# Minibinder mutations against a SiaC family protein

The target was a SiaC family regulatory phosphoprotein domain-containing protein from Cytophagales.

Target sequence: MQTLIIEPSAKSPKVNFDQQTGVLELFGKSIPENAHDLYMPLLQWLDEYVQMPAPNTVFLFKLSYFNSSSTEYILEIMKRLETMHGKGHRVEVKWFHDQDDEDMEQVGADFRMMLQLPIDMVVNEDDEDELPARW

Starting binder: SAQAERSYIEATGNIAIYVRLIRKQGGKPADFFDTAPEWYASMRAQGVKVSFELFMEIARRVVREIENE

Modelled complex:
Amino acid sequence: MQTLIIEPSAKSPKVNFDQQTGVLELFGKSIPENAHDLYMPLLQWLDEYVQMPAPNTVFLFKLSYFNSSSTEYILEIMKRLETMHGKGHRVEVKWFHDQDDEDMEQVGADFRMMLQLPIDMVVNEDDEDELPARW
Amino acid sequence: SAQAERSYIEATGNIAIYVRLIRKQGGKPADFFDTAPEWYASMRAQGVKVSFELFMEIARRVVREIENE
């Protein structure tokens, strides 16, 4: 199946779901005016993917914020991954958050509490570490 | 029962997520109650089986806990 690639906008995340590698990525912000139109292609892609998944599936959750309408669809994504995991497939989630973003960390923990799915909390790297020394 | 315990955990998690998102957007945790019937209806549509009375009991507890963080 084709990789699902959606370019980011000011209100919608970058999407990169790759069947060959099993790497599924959401990056940026999710505050869409129509969450259904944004997320239904992702759910449809996942419904096909789960029929013949990669040997290892890793969901990289890298949203810095998402609105309440997006929450429903994020949960639907997580439940499909939970189902795969419950069937014995190798599935994990990496939930990325800034060190000082305690609410986003706790939201990830709330998902982890609700689901029988490995969710690992990962602190985002400091952007200053990526820049050259002051020159 | 096992079913009731699972539903309680799911309701608790759903409410906590929404309350924290309200706070991240600059709202107050208690603002959750302004739209609690809509959240209840959405949660029921997702298949989480709790009474409205239990839902509101959980919501009052969760809002208080997050307010006190």

All structures and binding effects described here were computed; none was measured.

## Ala16Lys/Ser42His

Ala16Lys/Ser42His ranked lower than the starting design and could not be placed reliably on the target. On binder helix 1, Ala16 had only grazed target Asp110, while Ser42 on helix 2 had hydrogen-bonded to target Glu72. The bulkier histidine may have disrupted that bond, but either mutation could have been responsible.

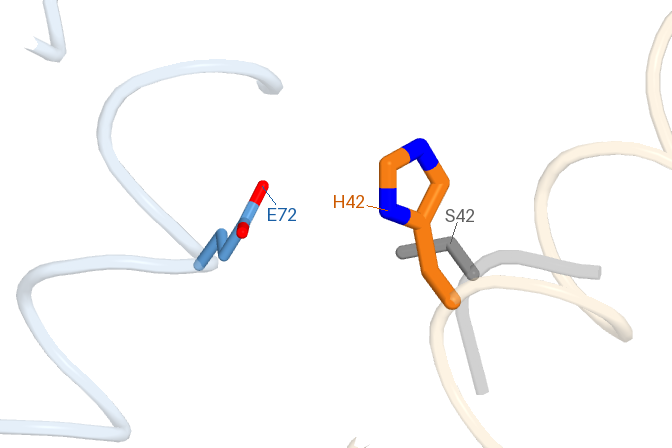
Ser42His beside target Glu72, with the old side chain gray, the new one orange and the target blue. In every panel, a dashed line is a polar contact in that particular model; the discussion ignores those that don't recur across predictions.

## Ile17Leu/Arg20Glu

Ile17Leu/Arg20Glu, also made on the starting design, was predicted to impair binding severely. No credible pose emerged. From helix 1, Ile17 had rested against target Val107, Asp110 and Phe111, and Arg20 had formed salt bridges with target Asp103 and Asp110. Those aspartates would probably repel a glutamate.

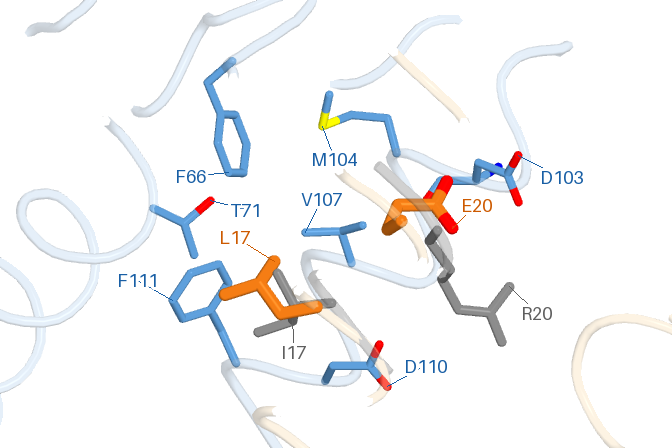
Ile17Leu/Arg20Glu overlaid on the earlier pose, near target Asp103, Val107, Asp110 and Phe111.

## Asn14Leu

Asn14Leu ranked far higher than the start and became the best design so far. The helix 1 asparagine had only brushed target Leu75 and Met114, whereas leucine packed against Met114. Binder Gln46 also gained contact with target Glu72. A nonpolar side chain likely suited this greasy patch better than an amide, which is costly to strip of water.

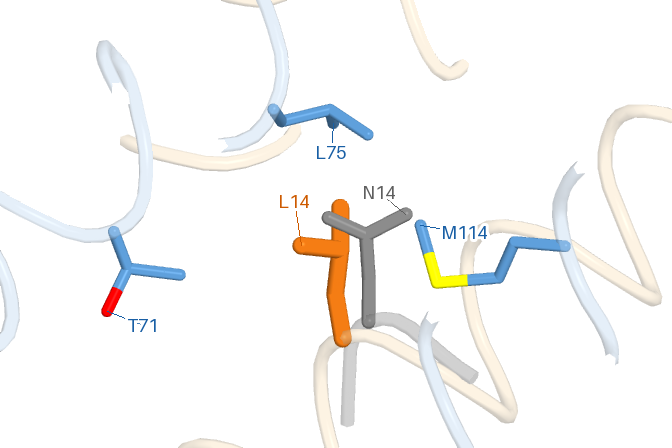
Asn14Leu with target Thr71, Leu75 and Met114.

## Leu14Val/Arg20Lys

Leu14Val/Arg20Lys ranked lower than the Asn14Leu design. Valine still reached target Met114, and lysine kept the salt bridge to target Asp110 but lost the one to Asp103. Binder Ile9 also left target Met113. Arginine's broad guanidinium group may have spanned this acidic patch better, though its contribution was not isolated.

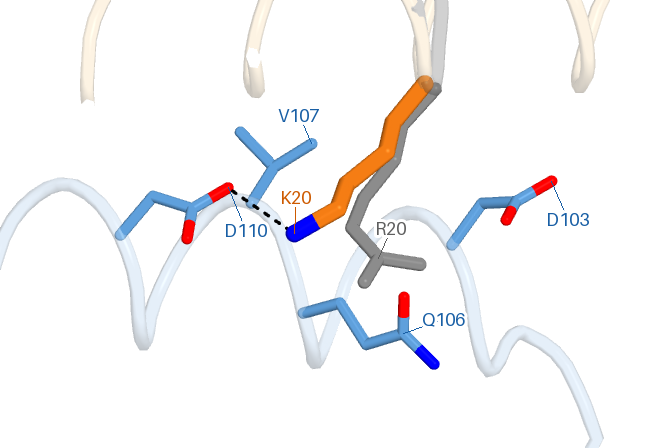
Arg20Lys facing target Asp103, Gln106, Val107 and Asp110.

## Leu14Ala/Gln46Arg

With Leu14Ala/Gln46Arg, the design ranked far lower. Alanine hardly reached target Met114. On helix 2, arginine traded glutamine's contact with target Glu72 for one with Leu75, bringing its charge near target Lys79. Both lost packing and repulsion plausibly contributed.

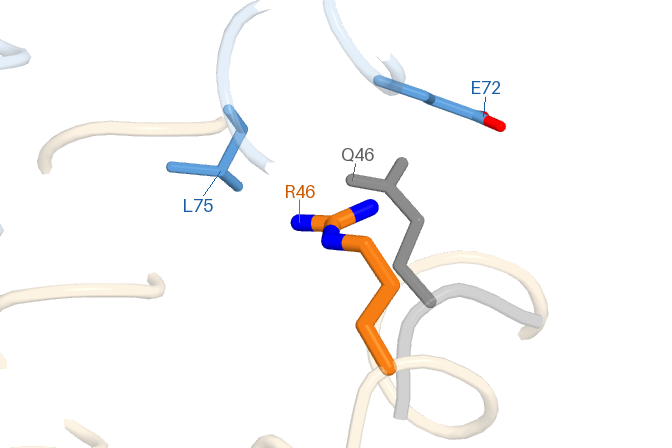
Gln46Arg beside target Glu72 and Leu75.

## Ile17Trp/Gln46Arg

Ile17Trp/Gln46Arg was predicted to impair binding greatly. The binder adopted a different pose, in which neither new residue held a consistent target contact. Tryptophan was probably too large for isoleucine's place against target Val107 and Phe111, although the arginine may have shared the blame.

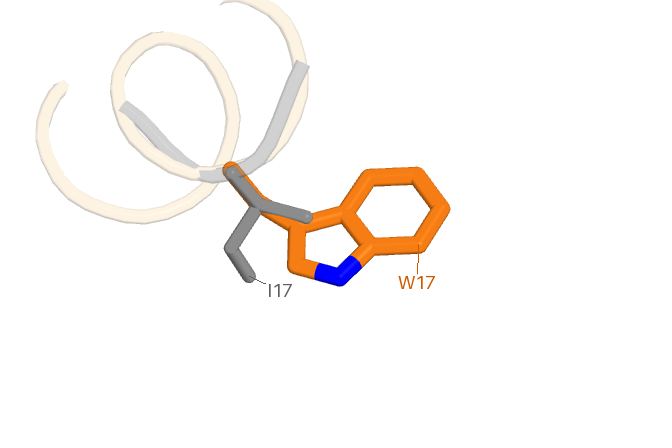
Ile17Trp, with the old binder superimposed on the new pose.

## Arg23Lys

Arg23Lys left the ranking essentially unchanged, so Asn14Leu remained the best design so far. Lysine preserved the salt bridge from helix 1 to target Asp103 and added packing against it. Binder Arg20 stopped packing on that aspartate, and binder Tyr18 left target Ser68. Either positive side chain seemed adequate here.

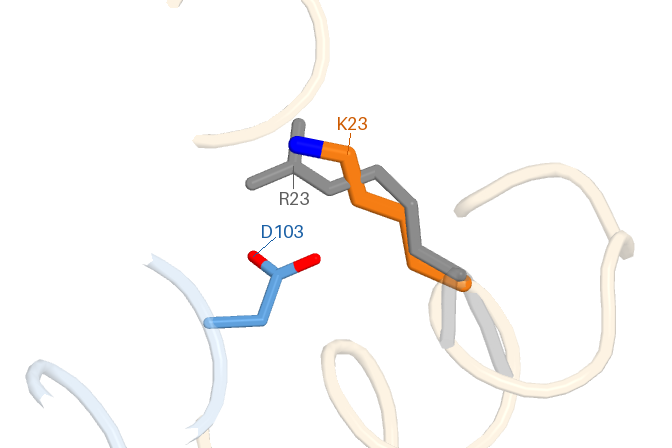
Arg23Lys next to target Asp103.

## Arg23Tyr/Lys24Tyr

The Arg23Tyr/Lys24Tyr design ranked far lower. Tyr23 scarcely met target Asp103, arginine's former partner. Tyr24 retained lysine's packing against target Tyr65, Asp103 and Met104, but offered target Asp101 a hydrogen bond in place of a salt bridge. Neutral rings were apparently poor substitutes for positive charges over this acidic surface.

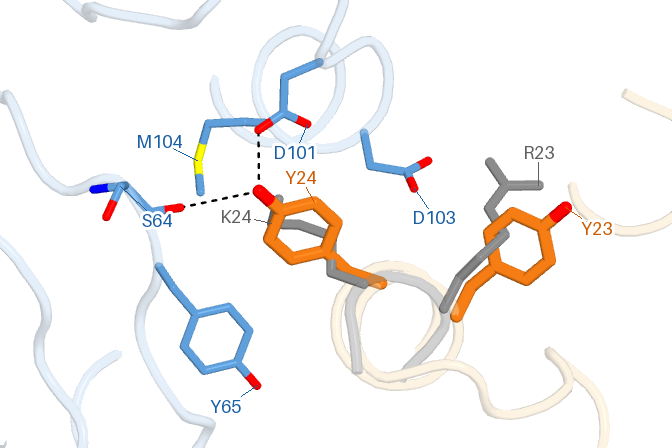
Arg23Tyr/Lys24Tyr with target Tyr65, Asp101, Asp103 and Met104.

## Ile17Thr/Leu21Trp

Ile17Thr/Leu21Trp ranked far lower as well. Leu21, on helix 1, had lain against the target's loop residues Tyr65 and Phe66. Now the pose changed, and neither mutated residue engaged the target steadily. Threonine's polarity, tryptophan's bulk or both may have spoiled the hydrophobic fit.

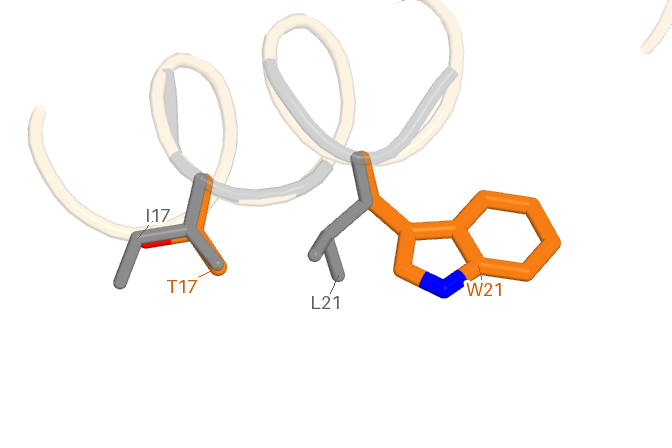
Ile17Thr/Leu21Trp, with the old binder aligned to the new pose.

## Arg20Thr/Leu21Tyr

Together, Arg20Thr and Leu21Tyr were predicted to impair binding sharply. The binder's placement was too uncertain to interpret new contacts. A short, neutral threonine could not reproduce the salt bridges to target Asp103 and Asp110, and tyrosine may have fitted poorly beside target Phe66.

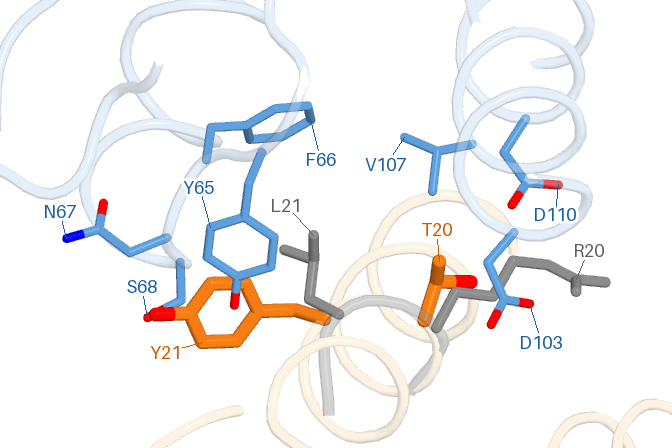
Arg20Thr/Leu21Tyr overlaid on the earlier pose, near target Tyr65, Phe66, Asp103 and Asp110.

## Ile9Arg/Leu21Tyr

Ile9Arg/Leu21Tyr ranked far lower. On helix 1, Arg9 hydrogen-bonded to the backbone of target Met113, where isoleucine had provided packing. Tyr21 lay against target Asn67 and Ser68 instead of Tyr65 and Phe66, and binder Tyr18 lost target Ser68 and Thr71. The larger ring seemed to miss leucine's niche and disturb its neighbor.

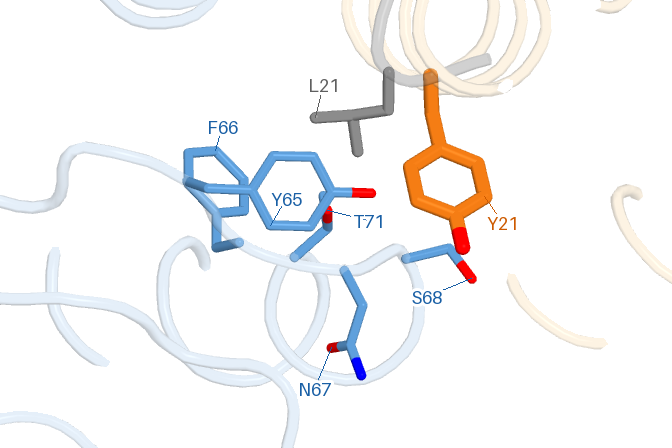
Leu21Tyr among target Tyr65, Phe66, Asn67, Ser68 and Thr71.

## Ala16His/Arg20Gln

Ala16His/Arg20Gln was predicted to impair binding markedly. Histidine gained packing against target Gln106 and Asp110, plus a hydrogen bond to the latter. Glutamine, however, kept only target Gln106, losing Val107 and both of arginine's salt bridges. The added contacts apparently could not compensate.

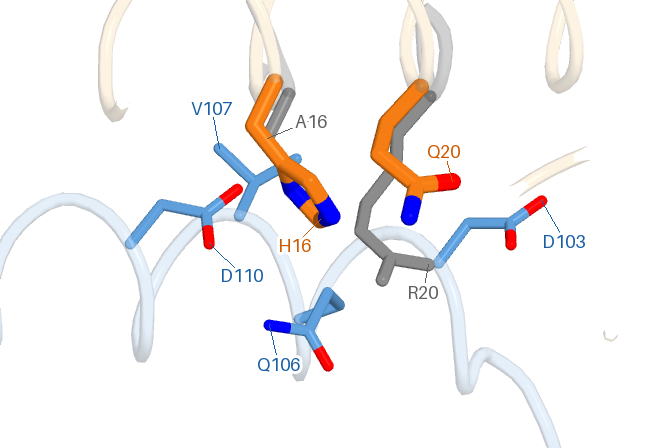
Ala16His/Arg20Gln opposite target Asp103, Gln106, Val107 and Asp110.

## Ile17Val/Gln46Phe

Ile17Val/Gln46Phe was predicted to improve binding, and both mutations joined Asn14Leu in the best design so far. Valine kept isoleucine's partners and added target Phe66 and Thr71, perhaps because its smaller size let the helix settle closer. Phenylalanine's broad ring extended the contact with target Glu72 to Tyr73 and Glu76.

Binder Tyr18 also gained a hydrogen bond to target Glu72, while Leu14 lost target Met114 and Arg20 lost target Asp103. Neither mutation could be credited alone.

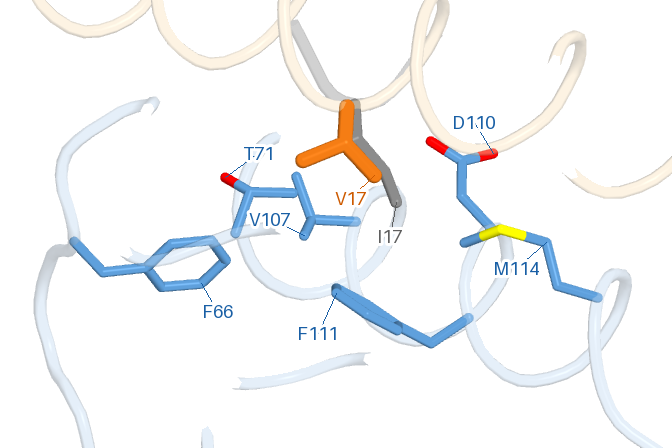
Ile17Val surrounded by target Phe66, Thr71, Val107, Asp110, Phe111 and Met114.

## Ile9Met/Leu21Trp

On this new background, Ile9Met/Leu21Trp ranked far lower. Methionine packed against target Met113, which isoleucine had by then only skimmed. Tryptophan met target Tyr65 rather than Phe66, and binder Val17 lost target Phe66 and Phe111. The indole may have wedged the hydrophobic center apart.

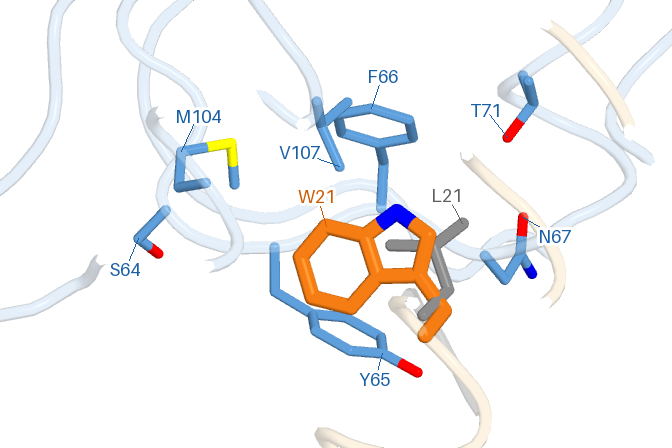
Leu21Trp near target Tyr65, Phe66, Met104 and Val107.

## Val17Tyr/Phe46Leu

Val17Tyr/Phe46Leu was predicted to impair binding heavily and gave no dependable pose. Tyrosine probably overfilled valine's site among target Phe66, Val107 and Phe111. Leucine may also have covered less of the target helix around Tyr73 than phenylalanine had.

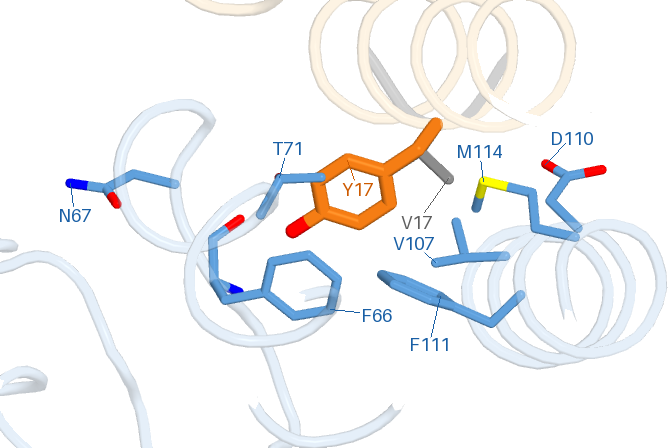
Val17Tyr overlaid on the earlier pose, among target Phe66, Thr71, Val107 and Phe111.

## Arg20Ala/Phe46Ile

The design carrying Arg20Ala/Phe46Ile ranked far lower, again without a trustworthy pose. Alanine removed the side chain that had paired with target Asp110 and lain along Gln106 and Val107. Isoleucine replaced the ring covering target Glu72, Tyr73 and Glu76. Weakening both helices' contacts at once was a plausible cause.

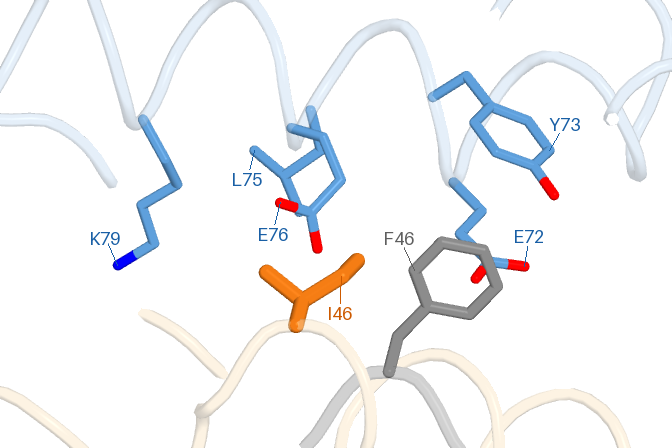
Phe46Ile beside target Glu72, Tyr73, Leu75, Glu76 and Lys79.

## Glu69Gln

Glu69Gln made no appreciable difference to the ranking and was not kept. Neither version of the binder's terminal loop residue touched the target consistently, which probably explained why its charge mattered little. Binder Lys24 stopped packing against target Asp103 at no evident cost.

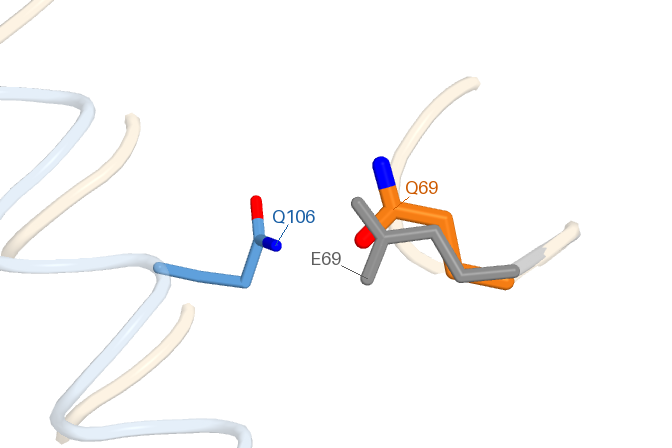
Glu69Gln with target Gln106.

## Tyr18Lys/Trp39Glu

Tyr18Lys/Trp39Glu ranked higher than the best design so far and replaced it. On helix 1, lysine retained the packing against target Thr71, hydrogen-bonded to target Ser68, and turned tyrosine's hydrogen bond with target Glu72 into a salt bridge. On helix 2, glutamate hydrogen-bonded to target Ser68, where tryptophan had packed.

Binder Glu10 gained contact with target Leu75, but Gln25 lost its hydrogen bond to target Tyr65. Like charges also approached each other: binder Glu39 and target Glu72, and binder Arg6 and target Lys79. The new polar bonds presumably outweighed these costs, though the mutations were not tested separately.

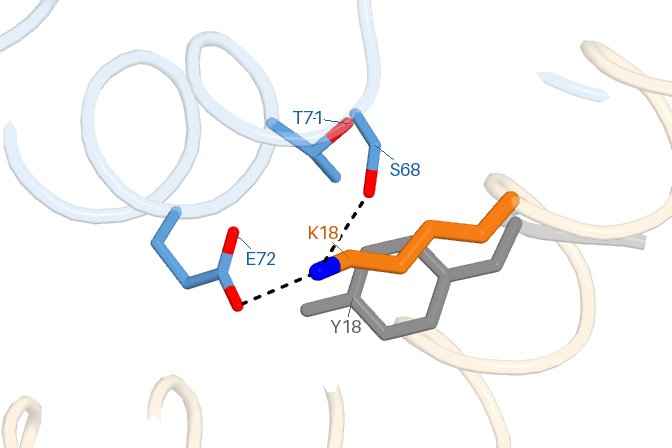
Tyr18Lys with target Ser68, Thr71 and Glu72.

## Asn14Leu/Ile17Val/Tyr18Lys/Trp39Glu/Gln46Phe

The best design overall combined these five mutations and ranked far higher than the start, with a confidently predicted interface.

Final binder: SAQAERSYIEATGLIAVKVRLIRKQGGKPADFFDTAPEEYASMRAFGVKVSFELFMEIARRVVREIENE

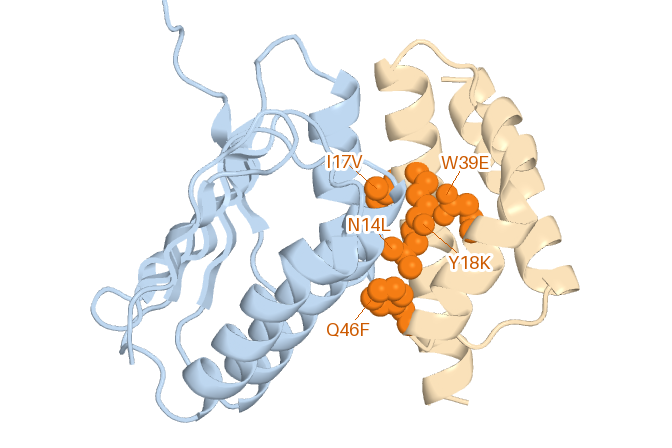
The final complex, with the target pale blue, the binder pale orange and the mutated side chains as orange spheres.

For this target, the predictions favored compact aliphatic residues along binder helix 1: Val17 against target Phe66, Val107 and Phe111, Leu21 against target Tyr65 and Phe66, and Leu14 against target Leu75. Only Asn14Leu showed a gain on its own, so most other preferences were inferred from paired mutations.

Beside this core, they favored positive charges facing acids, pairing binder Lys18, Arg20, Arg23 and Lys24 with target Glu72, Asp110, Asp103 and Asp101, respectively. Lysine served about equally well at position 23. On helix 2, the preferred combination was an aromatic Phe46 over target Glu72, Tyr73 and Glu76, with Glu39 and Ser42 hydrogen-bonding to target Ser68 and Glu72, respectively.

The predictions argued against aromatic bulk at binder positions 17 and 21, a tiny or polar residue at 14, arginine at 46, and removing the positive charge at 20 or at 23 and 24 together.